Side-chain swaps in a minibinder against an Arthrobacter phosphatase

The starting design is a 67-residue helical minibinder that rests its first and third helices against a serine/threonine protein phosphatase from Arthrobacter. Every structure and binding outcome described here is computed, not measured.

Target sequence, possibly one domain of the protein: MVTPLPAQNTFDHLRSSDGEHVGYINLTQDGRFVPFDLLHRQRAEPMDLDEAENLLDELGLRMFTEDWWLIRDGQQEKVLICEIRRDSISVARAMPGTIAKSVDLTETIDLPLPTDRLVQTGQSA

Starting design: PSEAELRQMVLEDFVAAYRRLMRQISDEEVMAILREIAADPDGSLEAEFRREFAEIFLLSLERRAAQ

Computed backbone of the complex, before any changes:
């Protein structure tokens, strides 16, 4: 983890095409801007504001369509993102492919953000 | 509110206003408004934060214009 999302001097970034909340931007003392995604992960070094905005617009909500893995009891378990809140994320075990879009809501797990228990490097074991 | 809380409130209001202006008027017109804010001599803490943010956002727009 490089730098956590600062509590101060951080504002939401809304994607210019549709107004969706796609990340955060932190303003530094030297007049540069640091992009963070919805999981509070820093995505680049400090840069100009328009560059940070463009980076977050390109990332968009793509993370919702990508594979995610929860580290649980020393094992990786494939999960779907159910909801992202400002300071937490809800995930659930992915259902077998026979019921696409279905999740087991009785097994949702809430994690605080940021979290190191949720990874994208989903090389299946 | 604490000074840090006030600063954050001013930042959020400033960014909301900046975003509206950037959609409605030209970069040159936004920069003129930012220069007026940066030059406002009001002694309140809120005004000091607005001057600081105006200077930072001016730097950003000036860099873009120089590209």

The binder's Leu11, Val15, Phe53, Ile56 and Phe57 cover a largely hydrophobic patch formed by target Phe11, Leu27, Phe33 and Leu49, with polar contacts around the rim. Each step alters the template, the best design so far, and is judged against it. Swapped residues always belong to the binder.

Step 1 combines Val15Gln and Arg19Ile in helix 1. Val15 lies against target Phe11, and Arg19 hydrogen-bonds to the backbone of target Asp12. The predicted effect is negative. Gln15 still meets Phe11, but Ile19 cannot form the hydrogen bond and only grazes target Glu53. Either that loss or a polar amide beside the aromatic ring could be responsible.

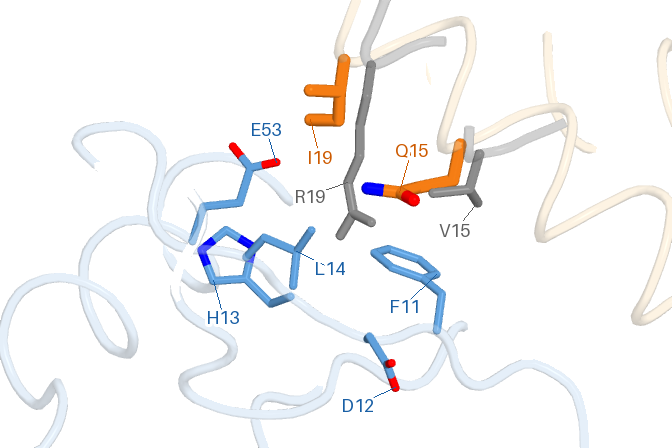
Arg19Ile and Val15Gln near target Phe11, Asp12 and Glu53, with old side chains gray, new ones orange and target residues blue. Dashes in these pictures mark polar contacts in a single prediction; the text follows the consensus of the predictions, so the two can differ.

Step 2 makes Tyr18Gly and Arg63Tyr. Tyr18 brushes target Leu49, while Arg63, in helix 3, forms a salt bridge with target Asp48 and a hydrogen bond to the Gly31 backbone. The calculation strongly disfavors the pair, and no reliable binding arrangement emerges. Glycine may destabilize helix 1, and tyrosine cannot keep the salt bridge, but their effects cannot be separated.

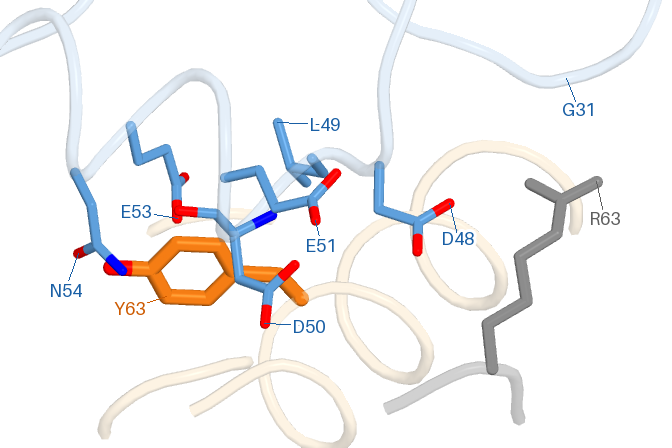
Arg63Tyr near target Gly31 and Asp48, with the variant laid onto the earlier pose.

Step 3 pairs Arg19Gln with Ser60Arg. Arg19 bonds to the target's Asp12 backbone, and Ser60 lightly contacts its Phe33 and Leu49. This variant is predicted to bind worse. Yet Gln19 keeps the hydrogen bond, and Arg60 gains salt bridges with target Asp50 and Glu53, so the contacts do not explain the result.

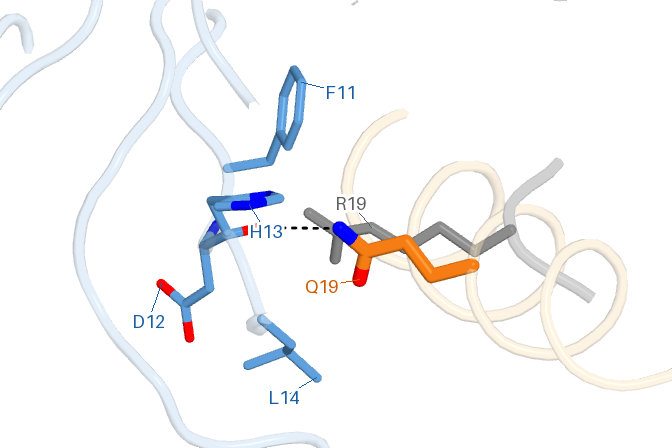
Arg19Gln near target Phe11, Asp12 and His13.

Step 4 introduces Ala4Asn, at a marginal contact with target Gln8, and Val15Trp, over target Phe11. Predicted binding is essentially unchanged. Asn4 stays peripheral, while Trp15 also reaches target Leu49 and hydrogen-bonds to the Asp12 backbone. Position 15 seems to have room for bulk without clearly profiting from it.

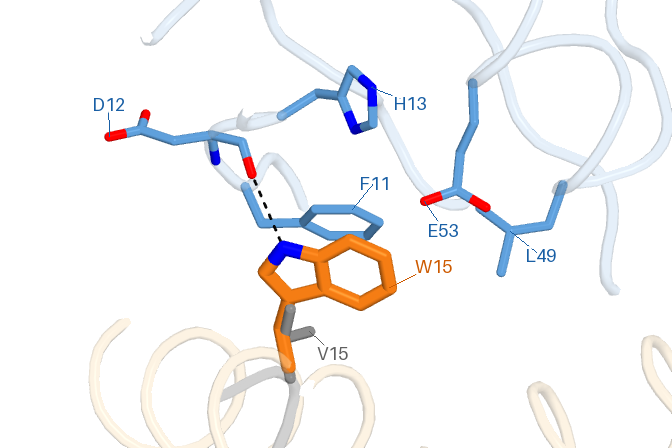
Val15Trp near target Phe11, Asp12 and Leu49.

Step 5 makes Leu11Gln and Arg64Trp. Leu11 nestles among target Asn9, Phe11 and Leu27, and Arg64 rests on target Asp50. The outcome is a large predicted loss, with no dependable model of the complex. Putting an amide in the hydrophobic patch is a plausible cause, though removing a positive charge beside an aspartate may also matter.

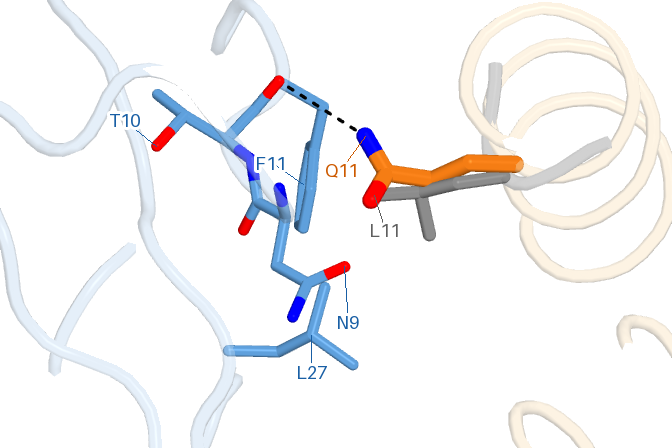
Leu11Gln near target Asn9, Phe11 and Leu27.

Step 6 joins Glu28Ala, in helix 2 and without stable target contact, to Arg63Leu. Arg63 bonds to target Asp48 and Gly31 but also lies near the like-charged Arg32. The combination is computed to be favorable and becomes the template. Leu63 merely skims target Asp30, Gly31 and Arg32, while binder Ser60 now bonds to the Gly31 backbone and binder Phe57 gains target Leu27. Relief of charge repulsion may outweigh the lost salt bridge, although helix-friendly Ala28 could contribute.

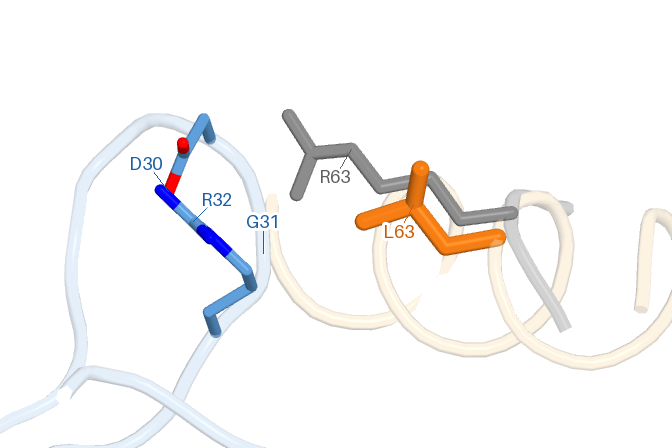
Arg63Leu near target Asp30, Gly31 and Arg32, with the old binder laid onto the new pose.

Step 7 is Met22Arg alone, at a helix 1 position with no lasting target contact. The predicted effect is neutral. Arg22 only just reaches target Asp50, probably too loosely to matter.

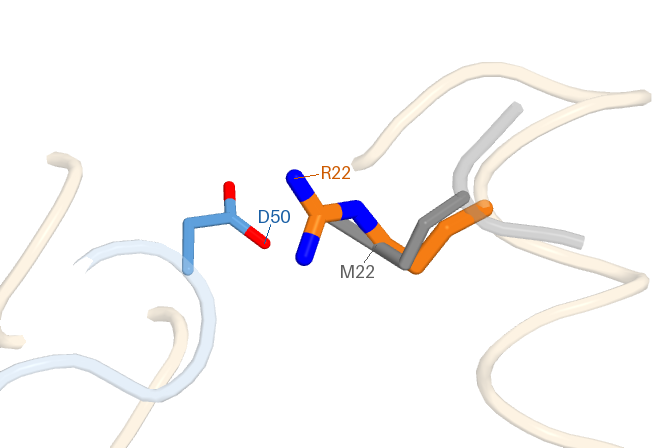
Met22Arg near target Asp50.

Step 8 repeats Met22Arg and adds Glu48Gln in helix 3, where neither original residue holds onto the target. The calculation shows no clear preference, so the template stays. Arg22 now forms a salt bridge with target Asp50, while Gln48 remains out of contact. An ion pair at the rim may be worth little because water competes for both charges.

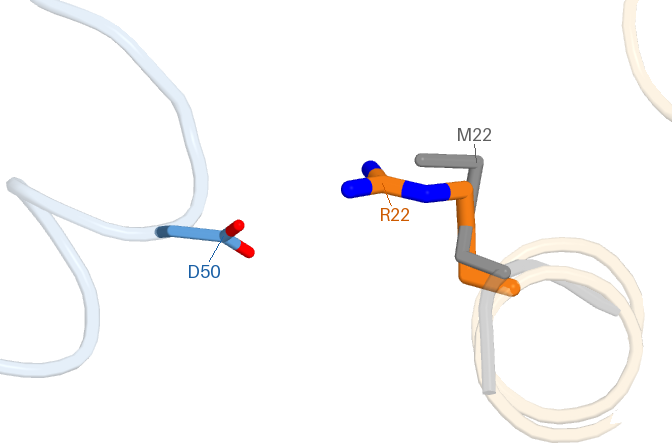
Met22Arg in this double variant, beside target Asp50.

Step 9, Arg7Thr, replaces a helix 1 residue that hydrogen-bonds to target Asn9. On its own, this swap is computed to be unfavorable. Thr7 hardly reaches Asn9, and new contact between binder Ile56 and target Gln29 does not compensate. Arginine's length is probably needed to make the bond.

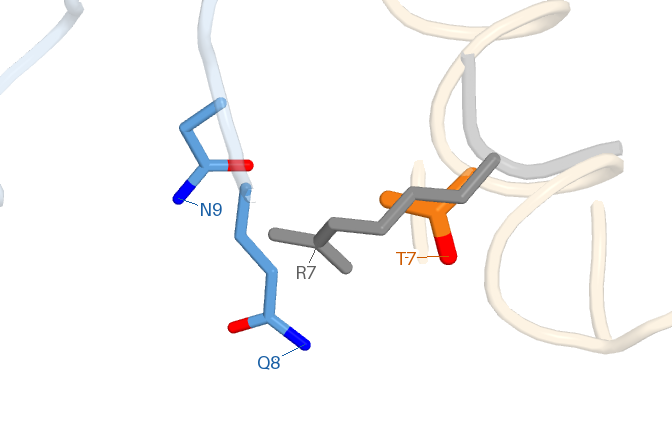
Arg7Thr near target Gln8 and Asn9.

Step 10 combines Val15Met and Phe57Tyr. Val15 touches target Phe11, and Phe57 sits on target Leu27 and Phe33. The predicted effect is strongly negative. Both new residues keep those partners, and Met15 adds target Leu49, so lost contacts are not the explanation. Since position 15 accepted tryptophan, suspicion falls on the tyrosine hydroxyl, which may be costly to bury.

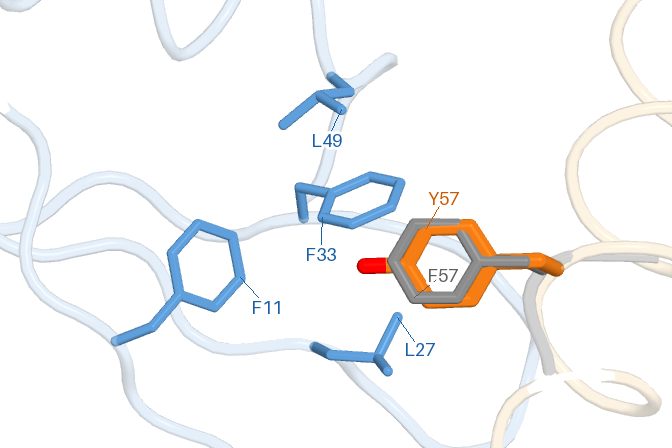
Phe57Tyr near target Leu27, Phe33 and Leu49.

Step 11 couples Glu52Met with Phe57Tyr. Glu52 grazes target Gln29, next to the Leu27 and Phe33 patch covered by binder Phe57. The variant is predicted to bind far worse, and its placement on the target is uncertain. Tyr57 is common to this step and the previous one, which strengthens the case against it without isolating it.

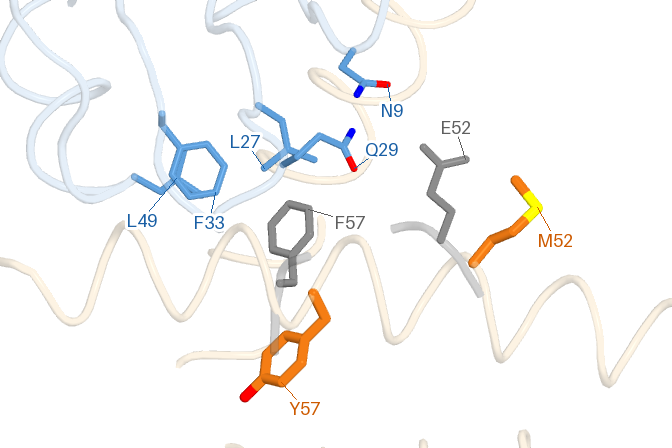
Phe57Tyr and Glu52Met near target Leu27, Gln29 and Phe33, with the variant laid onto the earlier pose.

Step 12 makes Met9Arg in helix 1 and Asp27Leu in helix 2, both lacking steady target contact. A predicted loss follows. Neither new residue engages the target, and binder Ile56 and Leu59 even gain contacts with target Gln29 and Gly31, respectively. The interface offers no explanation, though the binder's own fold might be affected.

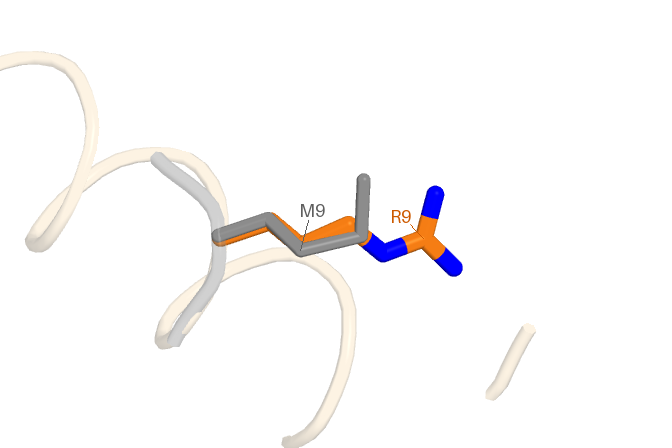
Met9Arg, with no target residue close enough to draw.

Step 13 introduces Val15Leu and Ile56Arg, where the old residues lean on target Phe11 and Leu27, respectively. Computed binding stays about level. Leu15 keeps Phe11, while Arg56 stretches along target Leu27, Thr28 and Gln29 and bonds to the Leu27 backbone. Position 56 appears to lie near enough to the edge to accept a charge.

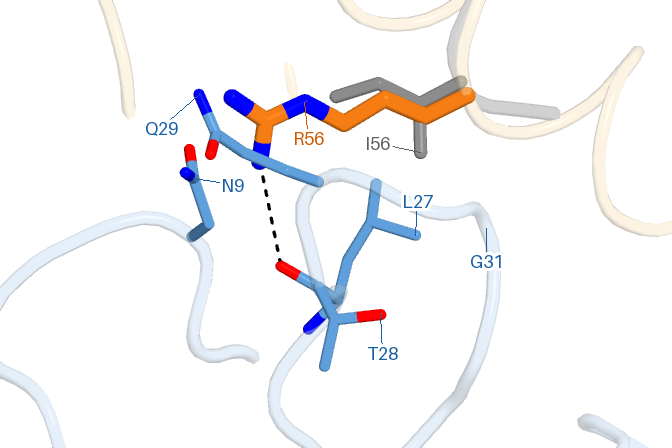
Ile56Arg near target Leu27, Thr28 and Gln29.

Step 14 makes Leu11Gln and Leu63Ser. Leu11 contacts target Asn9 and Phe11, whereas Leu63 only skirts target Asp30, Gly31 and Arg32. The pair is computed to be highly unfavorable, and no trustworthy complex results. Given step 5 and the light contacts of Leu63, losing hydrophobic Leu11 is the likelier cause, although serine may also weaken helix 3.

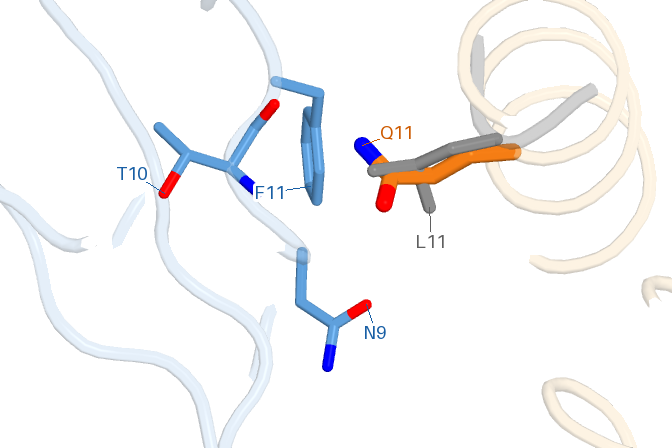
Leu11Gln beside target Asn9, Thr10 and Phe11.

Step 15 pairs Gln24Glu in helix 1 with Ala32Pro in helix 2, neither in regular contact with the target. The result is a predicted gain, and both swaps enter the template. The new residues also stay off the interface, so contacts cannot account for it. An indirect effect on how the helices sit is possible.

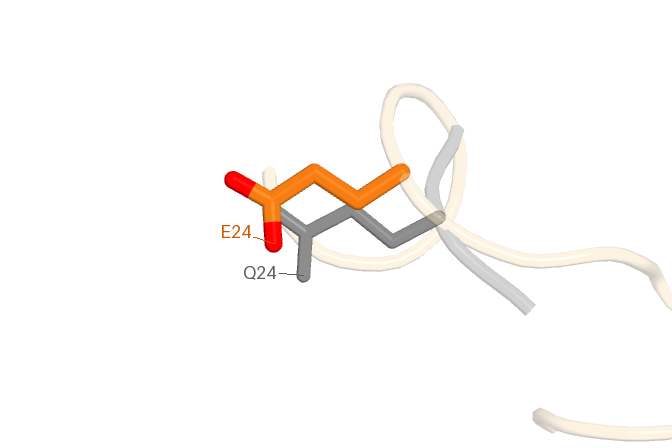
Gln24Glu, with no target residue near enough to show.

Step 16 is Phe57Leu alone, replacing the ring that rests on target Leu27 and Phe33. The swap is favored by the calculation and is carried forward. Leu57 contacts target Gly31 and Phe33. Binder Tyr18 shifts from target Leu49 to Phe33, and binder Arg19 trades a hydrogen bond to target His13 for contact with Leu49 and Glu53. A smaller nonpolar side chain may let the helices settle better, consistent with the poor predictions for tyrosine.

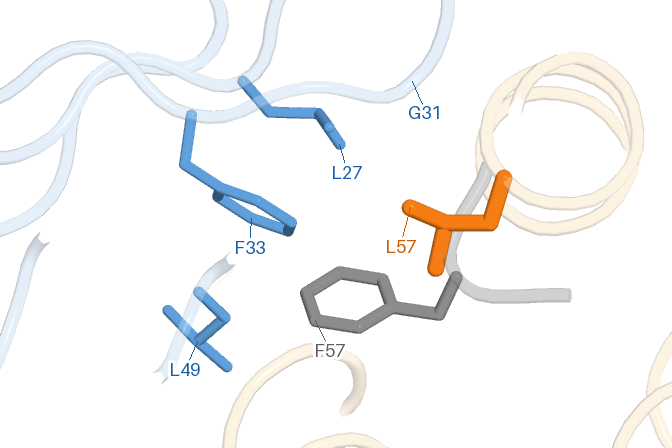
Phe57Leu near target Leu27, Gly31, Phe33 and Leu49.

Step 17 combines Ile56Asn and Leu59Phe. Ile56 touches target Leu27 and Gln29, and Leu59 touches target Asp30. There is no appreciable predicted change, and the template is retained. Asn56 keeps Gln29 and makes a backbone-to-backbone hydrogen bond with target Gly31, while Phe59 stays on Asp30. Binder Phe53 picks up target Leu27, perhaps offsetting the lost isoleucine.

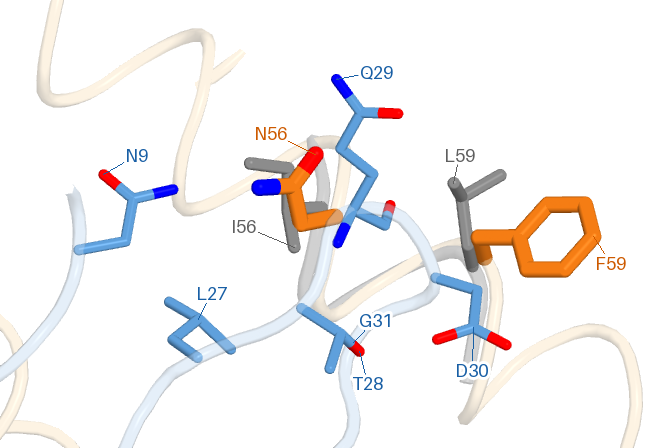
Ile56Asn and Leu59Phe near target Leu27, Gln29, Asp30 and Gly31.

The best design overall comes from step 16 and carries Gln24Glu, Glu28Ala, Ala32Pro, Phe57Leu and Arg63Leu. It is predicted to bind far better than the starting design, with a confidently modelled interface.

Final design: PSEAELRQMVLEDFVAAYRRLMREISDAEVMPILREIAADPDGSLEAEFRREFAEILLLSLELRAAQ

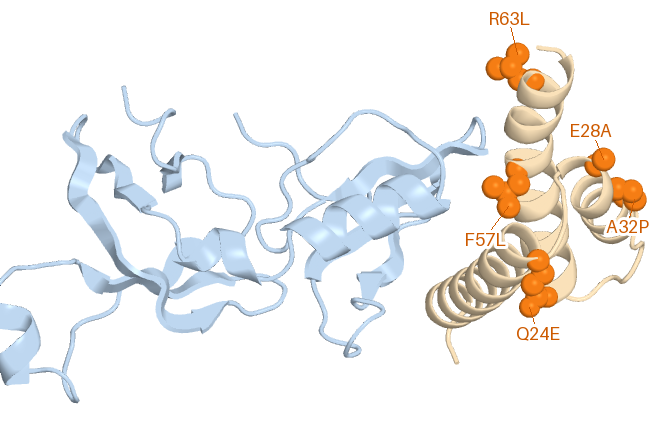
The final complex, with the target pale blue, the binder pale orange and side chains that differ from the start as orange spheres.

The predictions favor a nonpolar center, with binder Leu11 and Val15 on target Phe11, and binder Tyr18 and Leu57 on target Phe33. Leucine is preferred to phenylalanine at position 57, whereas position 15 tolerates larger hydrophobic residues and position 56 accepts polar ones. At the rim, they favor a long hydrogen-bond donor, Arg7, for target Asn9. The best model also has binder Gln8 and Ser60 bonding to the target backbone at Thr10 and Gly31, and binder Arg19 and Arg64 pairing with target Glu53 and Asp48. Uncharged Leu63 appears to suit the spot beside target Arg32.

The calculations argue against shortening Arg7 and, on evidence from paired swaps only, against glutamine at 11, tyrosine at 57, glycine at 18 and replacing Arg19. Extra salt bridges to target Asp50 bring no predicted benefit in these variants.